Designing a minibinder against a Moraxella DUF5376 protein

The target is a DUF5376 family protein from Moraxella, and the sequence used may be one domain of it. The site is mostly loops, with some helix and strand, and mixes aromatic rings with many acidic side chains.

Target sequence: MNINFFYKESETFKDGVFRPIAVCDGINKNYEIFCEYISELDIEFTKNIICNINESNFSFNISSESWGCEIDGDFIKIYFLYDEENPDYTSFISLNDFKFIINAWMDFLVKEDRNGVRLSLNSP

Starting binder, 93 residues: DEEAEKLVEDIKNGKITEEDIEKLKELLKSKNKDAKKKFFKVLKDNGFDSVDIVKIATGWSDLKFFLKANPDKEEKFRKLAAEFFKFIRDLKN

Predicted starting complex, target first:
């Protein structure tokens, strides 16, 4: 399983503004949803997530604009805020994968790497 | 609720006003998630399904990003906001 970070223009608006985007290579619902969640995280929010996780503060709200995100033991639940009961828009990711990917995302945002980044993961 | 209902009704009828655009701008800047949730709830009550709502939420996030990155481009924002409303309306046509 690979996740790619790159900059892309909005498909909706074609407004000439390139936005940092995370996309997974294959069809894996958990990582597709996770990538949607990550794509909504700016530098400041990502930094706050990392700091609170490193301090083991799991009461910190880490929900993005459209995706609820809850830490529950060794895993992360991500769900769509505007259709919370729909399992088709619910993801479960290991806390270890979450930490690895979120730190890589922070590094990507700070460097503004327009060539993109590719992460290799061991998916379930 | 009445403000969200009016906005969605104007979107459906294609009668977008300057007030609607300013309301969207306020919602995009707001840290109050309740107003956003009400807007999306009214969309669902008006027949937009889960696939539609995901697409609208994506457009919302893109427009919010534009507004943060280009705070001085008011006229461009107004055009994008109008495009966003048309995009939403076109999902049901």
């Amino acid at each position: 399983m690979n996740i790619n970070f790159f900059y892309k223009e909005s498909e909706t608006f074609k407004d000439g503004v390139f936005r940092p985007i995370a996309v997974c290579d294959g069809i894996n619902k958990n990582y597709e949803i996770f990538c949607e969640y990550i794509s909504e995280l700016d530098i400041e929010f990502t930094k706050n997530i990392i700091c609170n996780i490193n301090e083991s503060n799991f009461s910190f709200n880490i929900s993005s604009e459209s995706w609820g995100c809850e830490i529950d033991g060794d895993f992360i639940k991500i769900y769509f805020l505007y259709d919370e009961e729909n399992p088709d828009y619910t993801s479960f990711i290991s806390l270890n994968d979450f930490k690895f990917i979120i730190n890589a995302w922070m590094d990507f945002l700070v460097k503004e790497d327009r060539n993109g980044v590719r992460l290799s993961l061991n998916s379930p | 609720d009445e403000e969200a209902e009016k906005l969605v009704e104007d979107i459906k009828n294609g009668k977008i006003t300057e007030e609607d655009i300013e309301k969207l701008k306020e919602l995009l800047k707001s840290k109050n998630k309740d107003a956003k949730k009400k807007f999306f709830k009214v969309l669902k009550d008006n027949g937009f399904d889960s696939v539609d709502i995901v697409k609208i939420a994506t457009g919302w996030s893109d427009l919010k990003f534009f507004l943060k990155a280009n705070p001085d481009k008011e006229e461009k924002f107004r055009k994008l906001a109008a495009e966003f409303f048309k995009f939403i309306r076109d999902l049901k046509n």

Every structure and binding effect described here is inferred by computation, and none has been observed experimentally. The binder meets the target through helices 3, 4 and 5. Changes always refer to binder residues, and each variant is compared with the parent sequence, meaning the best design up to that point.

1. D62E/E83I. In helix 4, D62 hydrogen bonds to target S10, touches F13, and holds R19 through a salt bridge and a backbone hydrogen bond. E83, in helix 5, lies against target F13. The pair is predicted to be beneficial and becomes the parent sequence. E62 keeps the S10 bond and still touches F13 and R19, though the bonds to R19 are gone. I83 plausibly suits the F13 ring better than a charged side chain does, but neither change is tested alone.

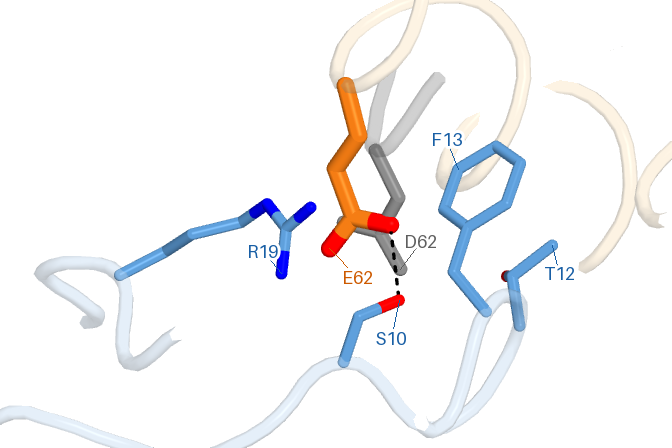
D62E beside target S10, T12, F13 and R19, with the old side chain gray, the new one orange and target residues blue. Dashes in these pictures mark polar contacts in a single prediction; only those that persist from model to model count as bonds in the text.

2. K44M/G59F/F65D. K44, in helix 3, hydrogen bonds to the backbone of target Y82 and pairs with D83. In helix 4, G59 grazes target T12 and F13, and F65 rests against E40. Binding is predicted to weaken greatly. M44 only touches target D83, F59 meets T12 and F13, and D65 forms a salt bridge with R19. Binder K37 and W60 lose their links to target E84 and E65, so the new contacts may come at the expense of polar ones.

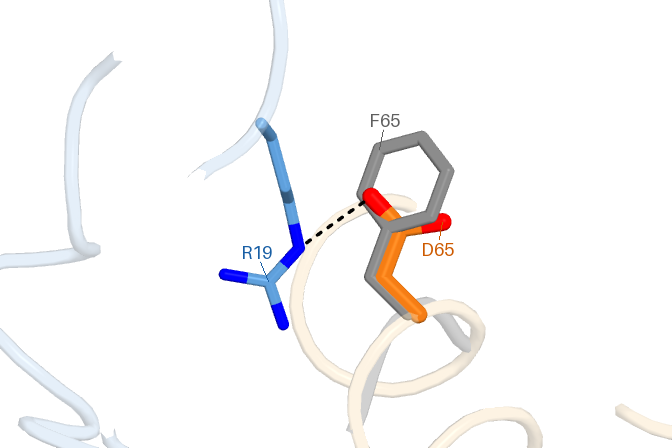
F65D and target R19, with the old binder laid onto the new pose.

3. K37G/E62K/F65R. K37, in helix 3, touches target Y82 and pairs with E84. E62 bonds to target S10, and F65 contacts E40. The combination is predicted to be strongly deleterious, and no reliable binding arrangement emerges. Glycine cannot keep the salt bridge, and lysine at 62 would put a positive charge near target R19. Either could contribute.

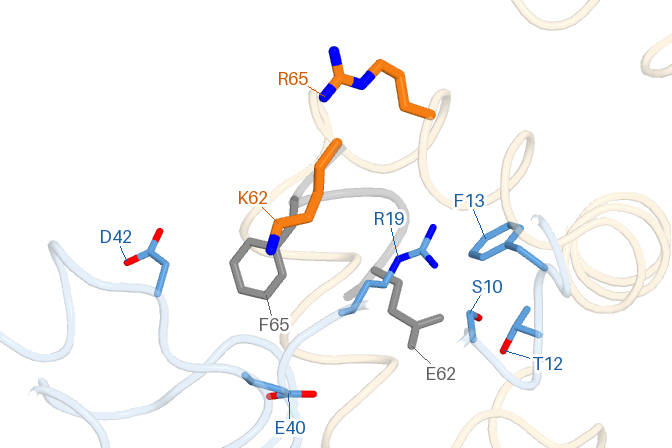
E62K and F65R laid onto the earlier pose, with target S10, T12, F13, R19, E40 and D42.

4. I53V/G59P/S61V. All are in helix 4, where I53 contacts target F80, G59 skims T12 and F13, and S61 hydrogen bonds to E40 and S66. Predicted binding is much weaker, and the complex cannot be modelled with confidence. Proline may distort the helix, while valine at 61 has no hydroxyl to offer its polar neighbours.

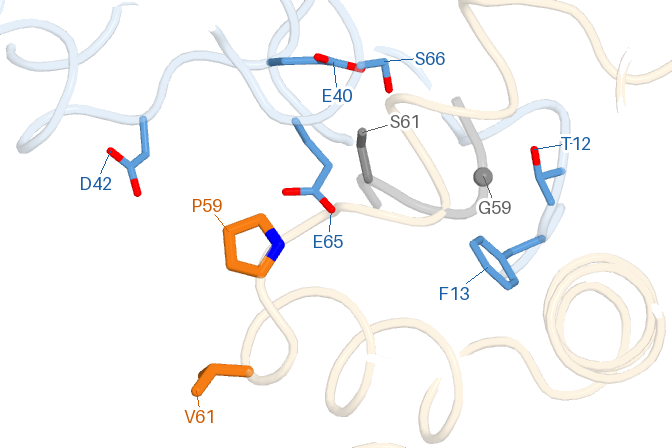
S61V and G59P laid onto the earlier pose, near target T12, F13, E40, D42, E65 and S66.

5. K37Y/K44M/G59W. The lysines form salt bridges with target E84 and D83, and G59 sits at the edge of T12 and F13. This set is predicted to weaken binding substantially. Y37 and M44 both touch target Y82, and W59 reaches T12 and F13. Both salt bridges disappear, however, and binder K36 loses its hydrogen bonds to target Y82 and the E65 backbone. Nonpolar contact seems a poor substitute for charge along this acidic loop.

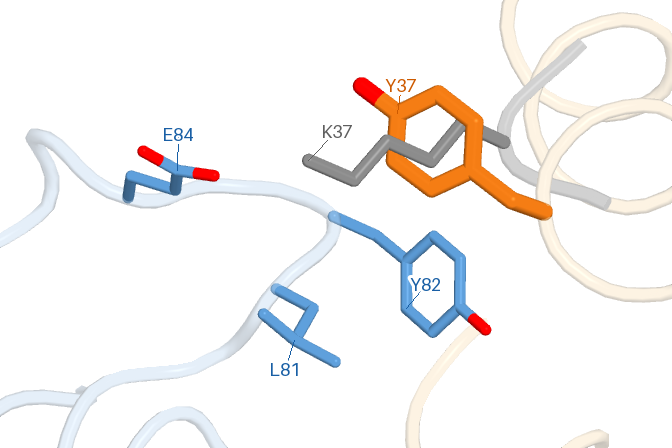
K37Y with target L81, Y82 and E84.

6. L80F/F87T. In helix 5, L80 touches target F13 and F87 touches T12. The variant is predicted to be highly deleterious. The new ring at 80 spans target F13, D15 and V17, but T87 hardly reaches T12. Across the interface, binder K36 loses its hydrogen bonds, which suggests a shift in how the binder sits.

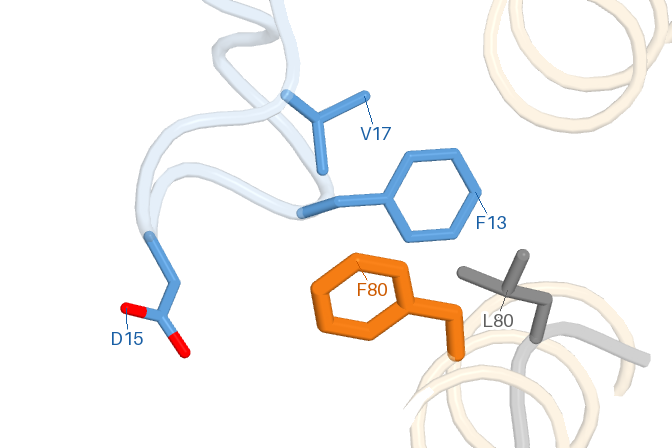
L80F with target F13, D15 and V17.

7. S61T/L63F/F84L. S61 bonds to target E40 and S66, while L63 in helix 4 and F84 in helix 5 both contact target F13. A large loss of binding is predicted, with no dependable model of the complex. Exchanging leucine and phenylalanine may spoil the fit around F13, and threonine's extra methyl could crowd position 61.

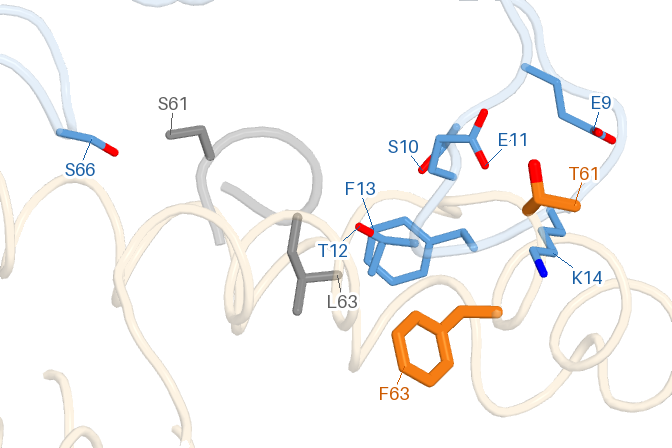
S61T and L63F laid onto the earlier pose, with target E9 through K14 and S66.

8. S50Y/V54M/A57G. On helix 4, S50 hydrogen bonds to target D83 and touches Y89, V54 contacts F80 and Y89, and A57 contacts F80 and Y82. These changes are predicted to be very deleterious, leaving the binder's placement uncertain. The larger side chains may not fit against this aromatic patch, and glycine removes a methyl contact while tending to loosen helices.

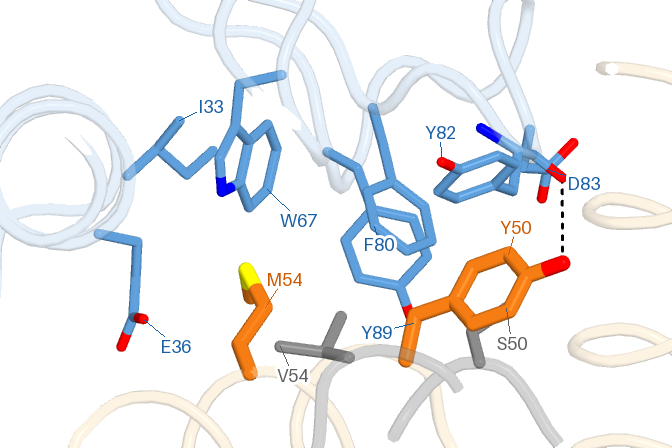
S50Y and V54M with target I33, E36, W67, F80, Y82, D83 and Y89.

9. K36R/E62G. K36, in helix 3, pairs with target E65 and hydrogen bonds to its backbone and to Y82. E62 contacts target S10, F13 and R19. Together the changes are predicted to weaken binding severely, and no trustworthy complex results. Arginine keeps the charge but may not match lysine's bonding geometry, and glycine gives up the side chain that reaches S10.

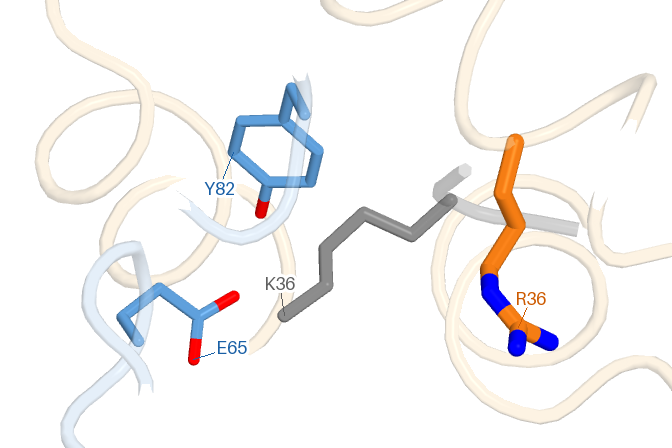
K36R laid onto the earlier pose, beside target E65 and Y82.

10. E62V/F87L. E62 hydrogen bonds to target S10, and F87 lies against T12. The predicted effect is strongly deleterious. V62 touches target S10 and F13 without the hydrogen bond or the R19 contact, and L87 makes no consistent contact. Binder W60 also leaves target E65, and K36 loses its bond to Y82. Position 62 may need a polar group to locate this loop.

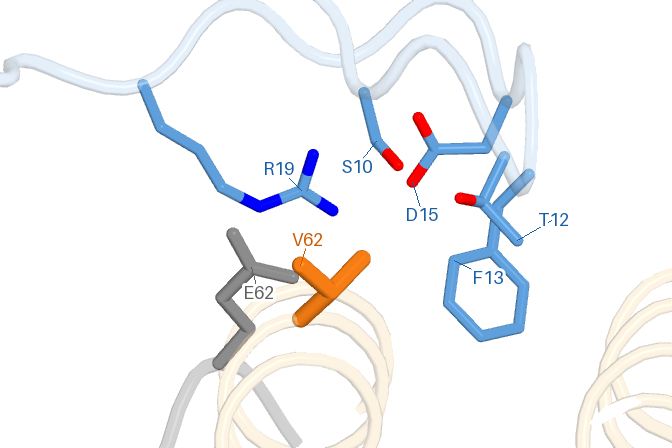
E62V with target S10, T12, F13, D15 and R19.

11. S61N/F65K. S61 hydrogen bonds to target E40 and S66 and touches E65, while F65 rests on E40. The pair is predicted to weaken binding. N61 retains only the contact with target E65, and K65 just brushes S39 and E40. Binder A57 and W60 lose their contacts with target F80 and E65, so the larger asparagine may be nudging helix 4 out of place.

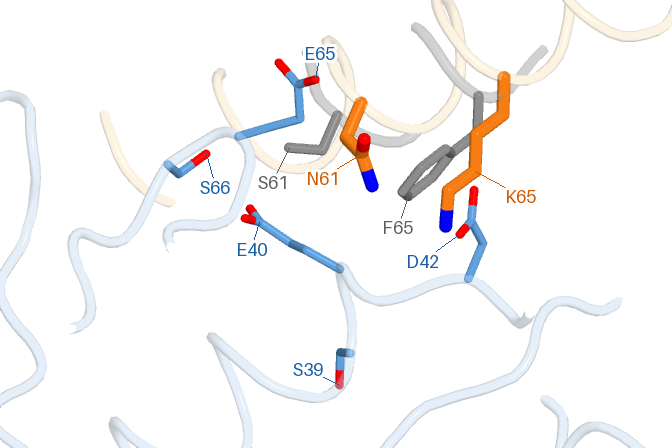
S61N and F65K with target S39, E40, D42, E65 and S66.

12. K37Y/V54I/A57P. K37 pairs with target E84, while V54 and A57 meet the patch formed by target F80, Y82 and Y89. Binding is predicted to suffer greatly, and the model settles on no convincing arrangement. Proline within helix 4 is a likely problem, although the loss of positive charge at 37 may also matter.

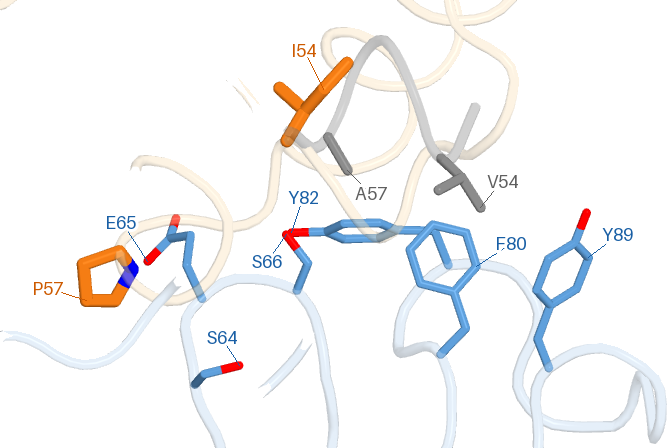
A57P and V54I laid onto the earlier pose, with target S64, E65, S66, F80, Y82 and Y89.

13. I53H/I83M. I53 contacts target F80, and I83 contacts target F13. The variant is predicted to be markedly deleterious, with no reliable placement on the target. A polar histidine may suit F80 less well than isoleucine does, but its effect cannot be separated from that of the methionine.

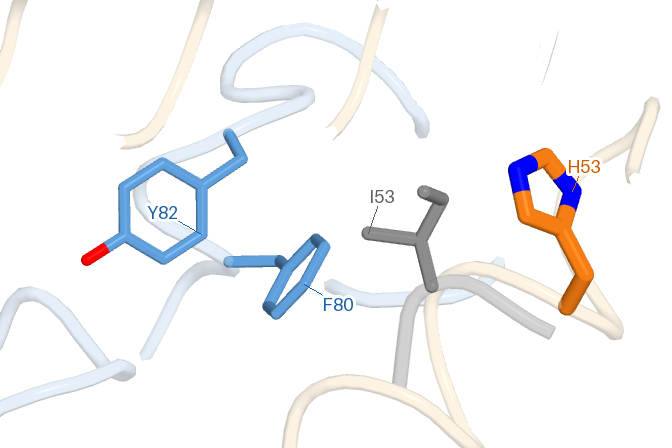
I53H with target F80 and Y82.

14. K44E/V51P. K44 bonds to the backbone of target Y82 and pairs with D83, while V51, early in helix 4, only grazes Y89. A sharp weakening of binding is predicted. E44 makes no lasting contact, and P51 remains marginal to target Y89. Repulsion from target D83 is a plausible cause, perhaps with some helix strain from proline.

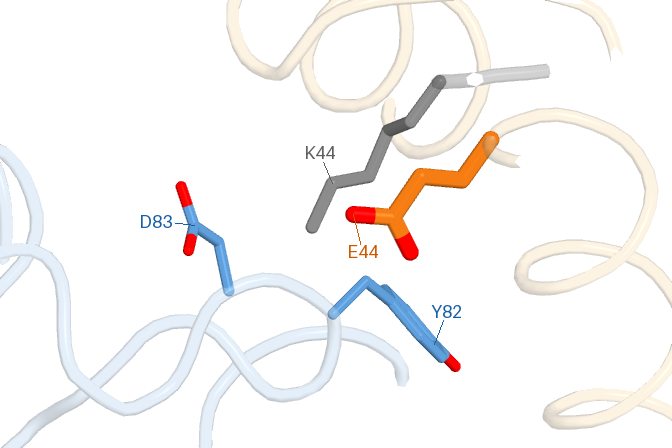
K44E with target Y82 and D83.

15. W60F/F87L. W60, in helix 4, hydrogen bonds to target E65 and lies against it, and F87 contacts T12. The pair is predicted to be about neutral, so the parent sequence stays. Both replacements make only faint contact with those partners. The original contacts therefore look dispensable here, which points toward E62V as the main problem in variant 10.

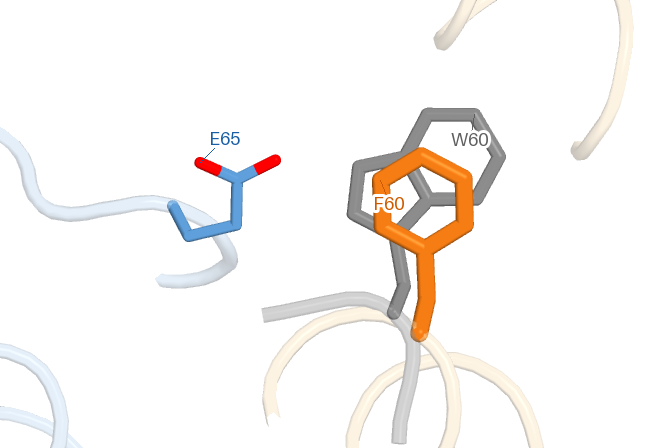
W60F beside target E65.

16. F40M/K64R/K68L. F40, in helix 3, contacts target Y82. In helix 4, K64 and K68 form salt bridges with target E65 and D42. The set is predicted to be heavily deleterious, and the bound structure is unresolved. Leucine cannot pair with D42, and methionine offers Y82 no aromatic ring, but the individual costs are unknown.

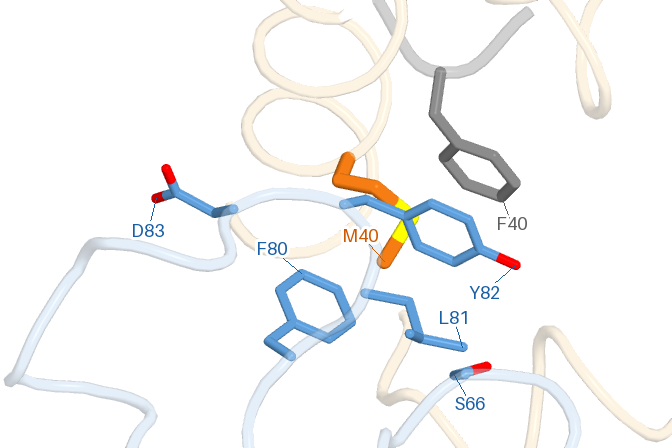
F40M laid onto the earlier pose, with target S66, F80, L81, Y82 and D83.

17. S50T/F65K/L80Y. S50 bonds to target D83 and touches Y89, F65 contacts E40, and L80 contacts F13. The combination is predicted to strengthen binding and becomes the parent sequence. T50 keeps its contacts and adds target F80. K65 hydrogen bonds to the backbone of target S39 and E40, although binder S61 loses its bond to E40. Y80 still meets target F13 and hydrogen bonds to D15, which the phenylalanine side chain in variant 6 cannot do. Any of these may help, and the same lysine's weak contact in variant 11 suggests that it depends on the accompanying changes.

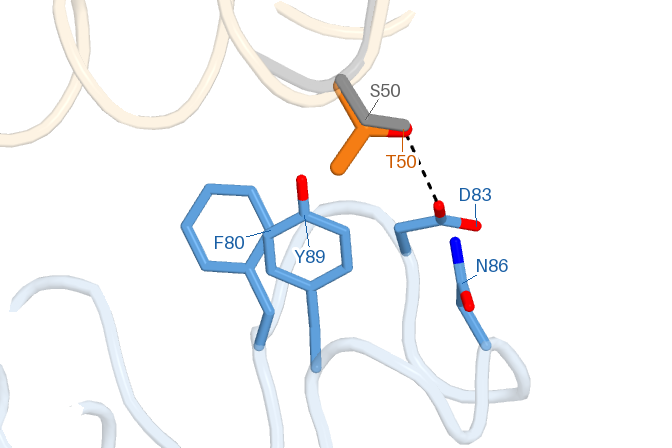
S50T with target F80, D83, N86 and Y89.

The best design is variant 17, carrying S50T/D62E/F65K/L80Y/E83I. It is predicted to bind far better than the starting binder, and its interface is modelled with confidence.

Final sequence: DEEAEKLVEDIKNGKITEEDIEKLKELLKSKNKDAKKKFFKVLKDNGFDTVDIVKIATGWSELKKFLKANPDKEEKFRKYAAIFFKFIRDLKN

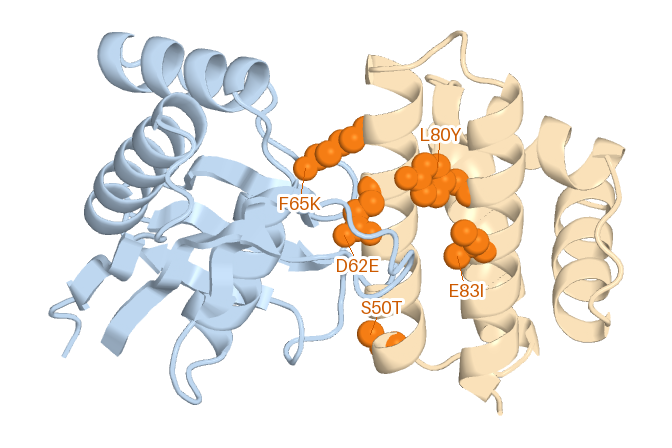
The final complex, with the target pale blue, the binder pale orange and side chains that differ from the start as orange spheres.

The predictions favor lysines facing this target's acidic groups: binder K36 and K64 at target E65, K37 at E84, and K68 at D42 and E44. Binder K44 and K65 bond to target backbone, at Y82 and at S39 and E40 respectively. The aromatic patch of target F80, Y82 and Y89 suits binder F40 and the compact I53, V54 and A57, with T50 adding a hydroxyl for target D83.

Around target F13, the predictions favor nonpolar L63, I83 and F84 on the binder, with Y80 reaching target D15 and E62 bonding to S10. Position 61 does best as serine, while W60 and F87 appear more tolerant.

The predictions disfavor prolines in helix 4, bulky residues at 59, loss of the acid at 62, and removal or reversal of the charges at 37 and 44. Because every variant combines changes, these preferences describe patterns across designs rather than isolated effects.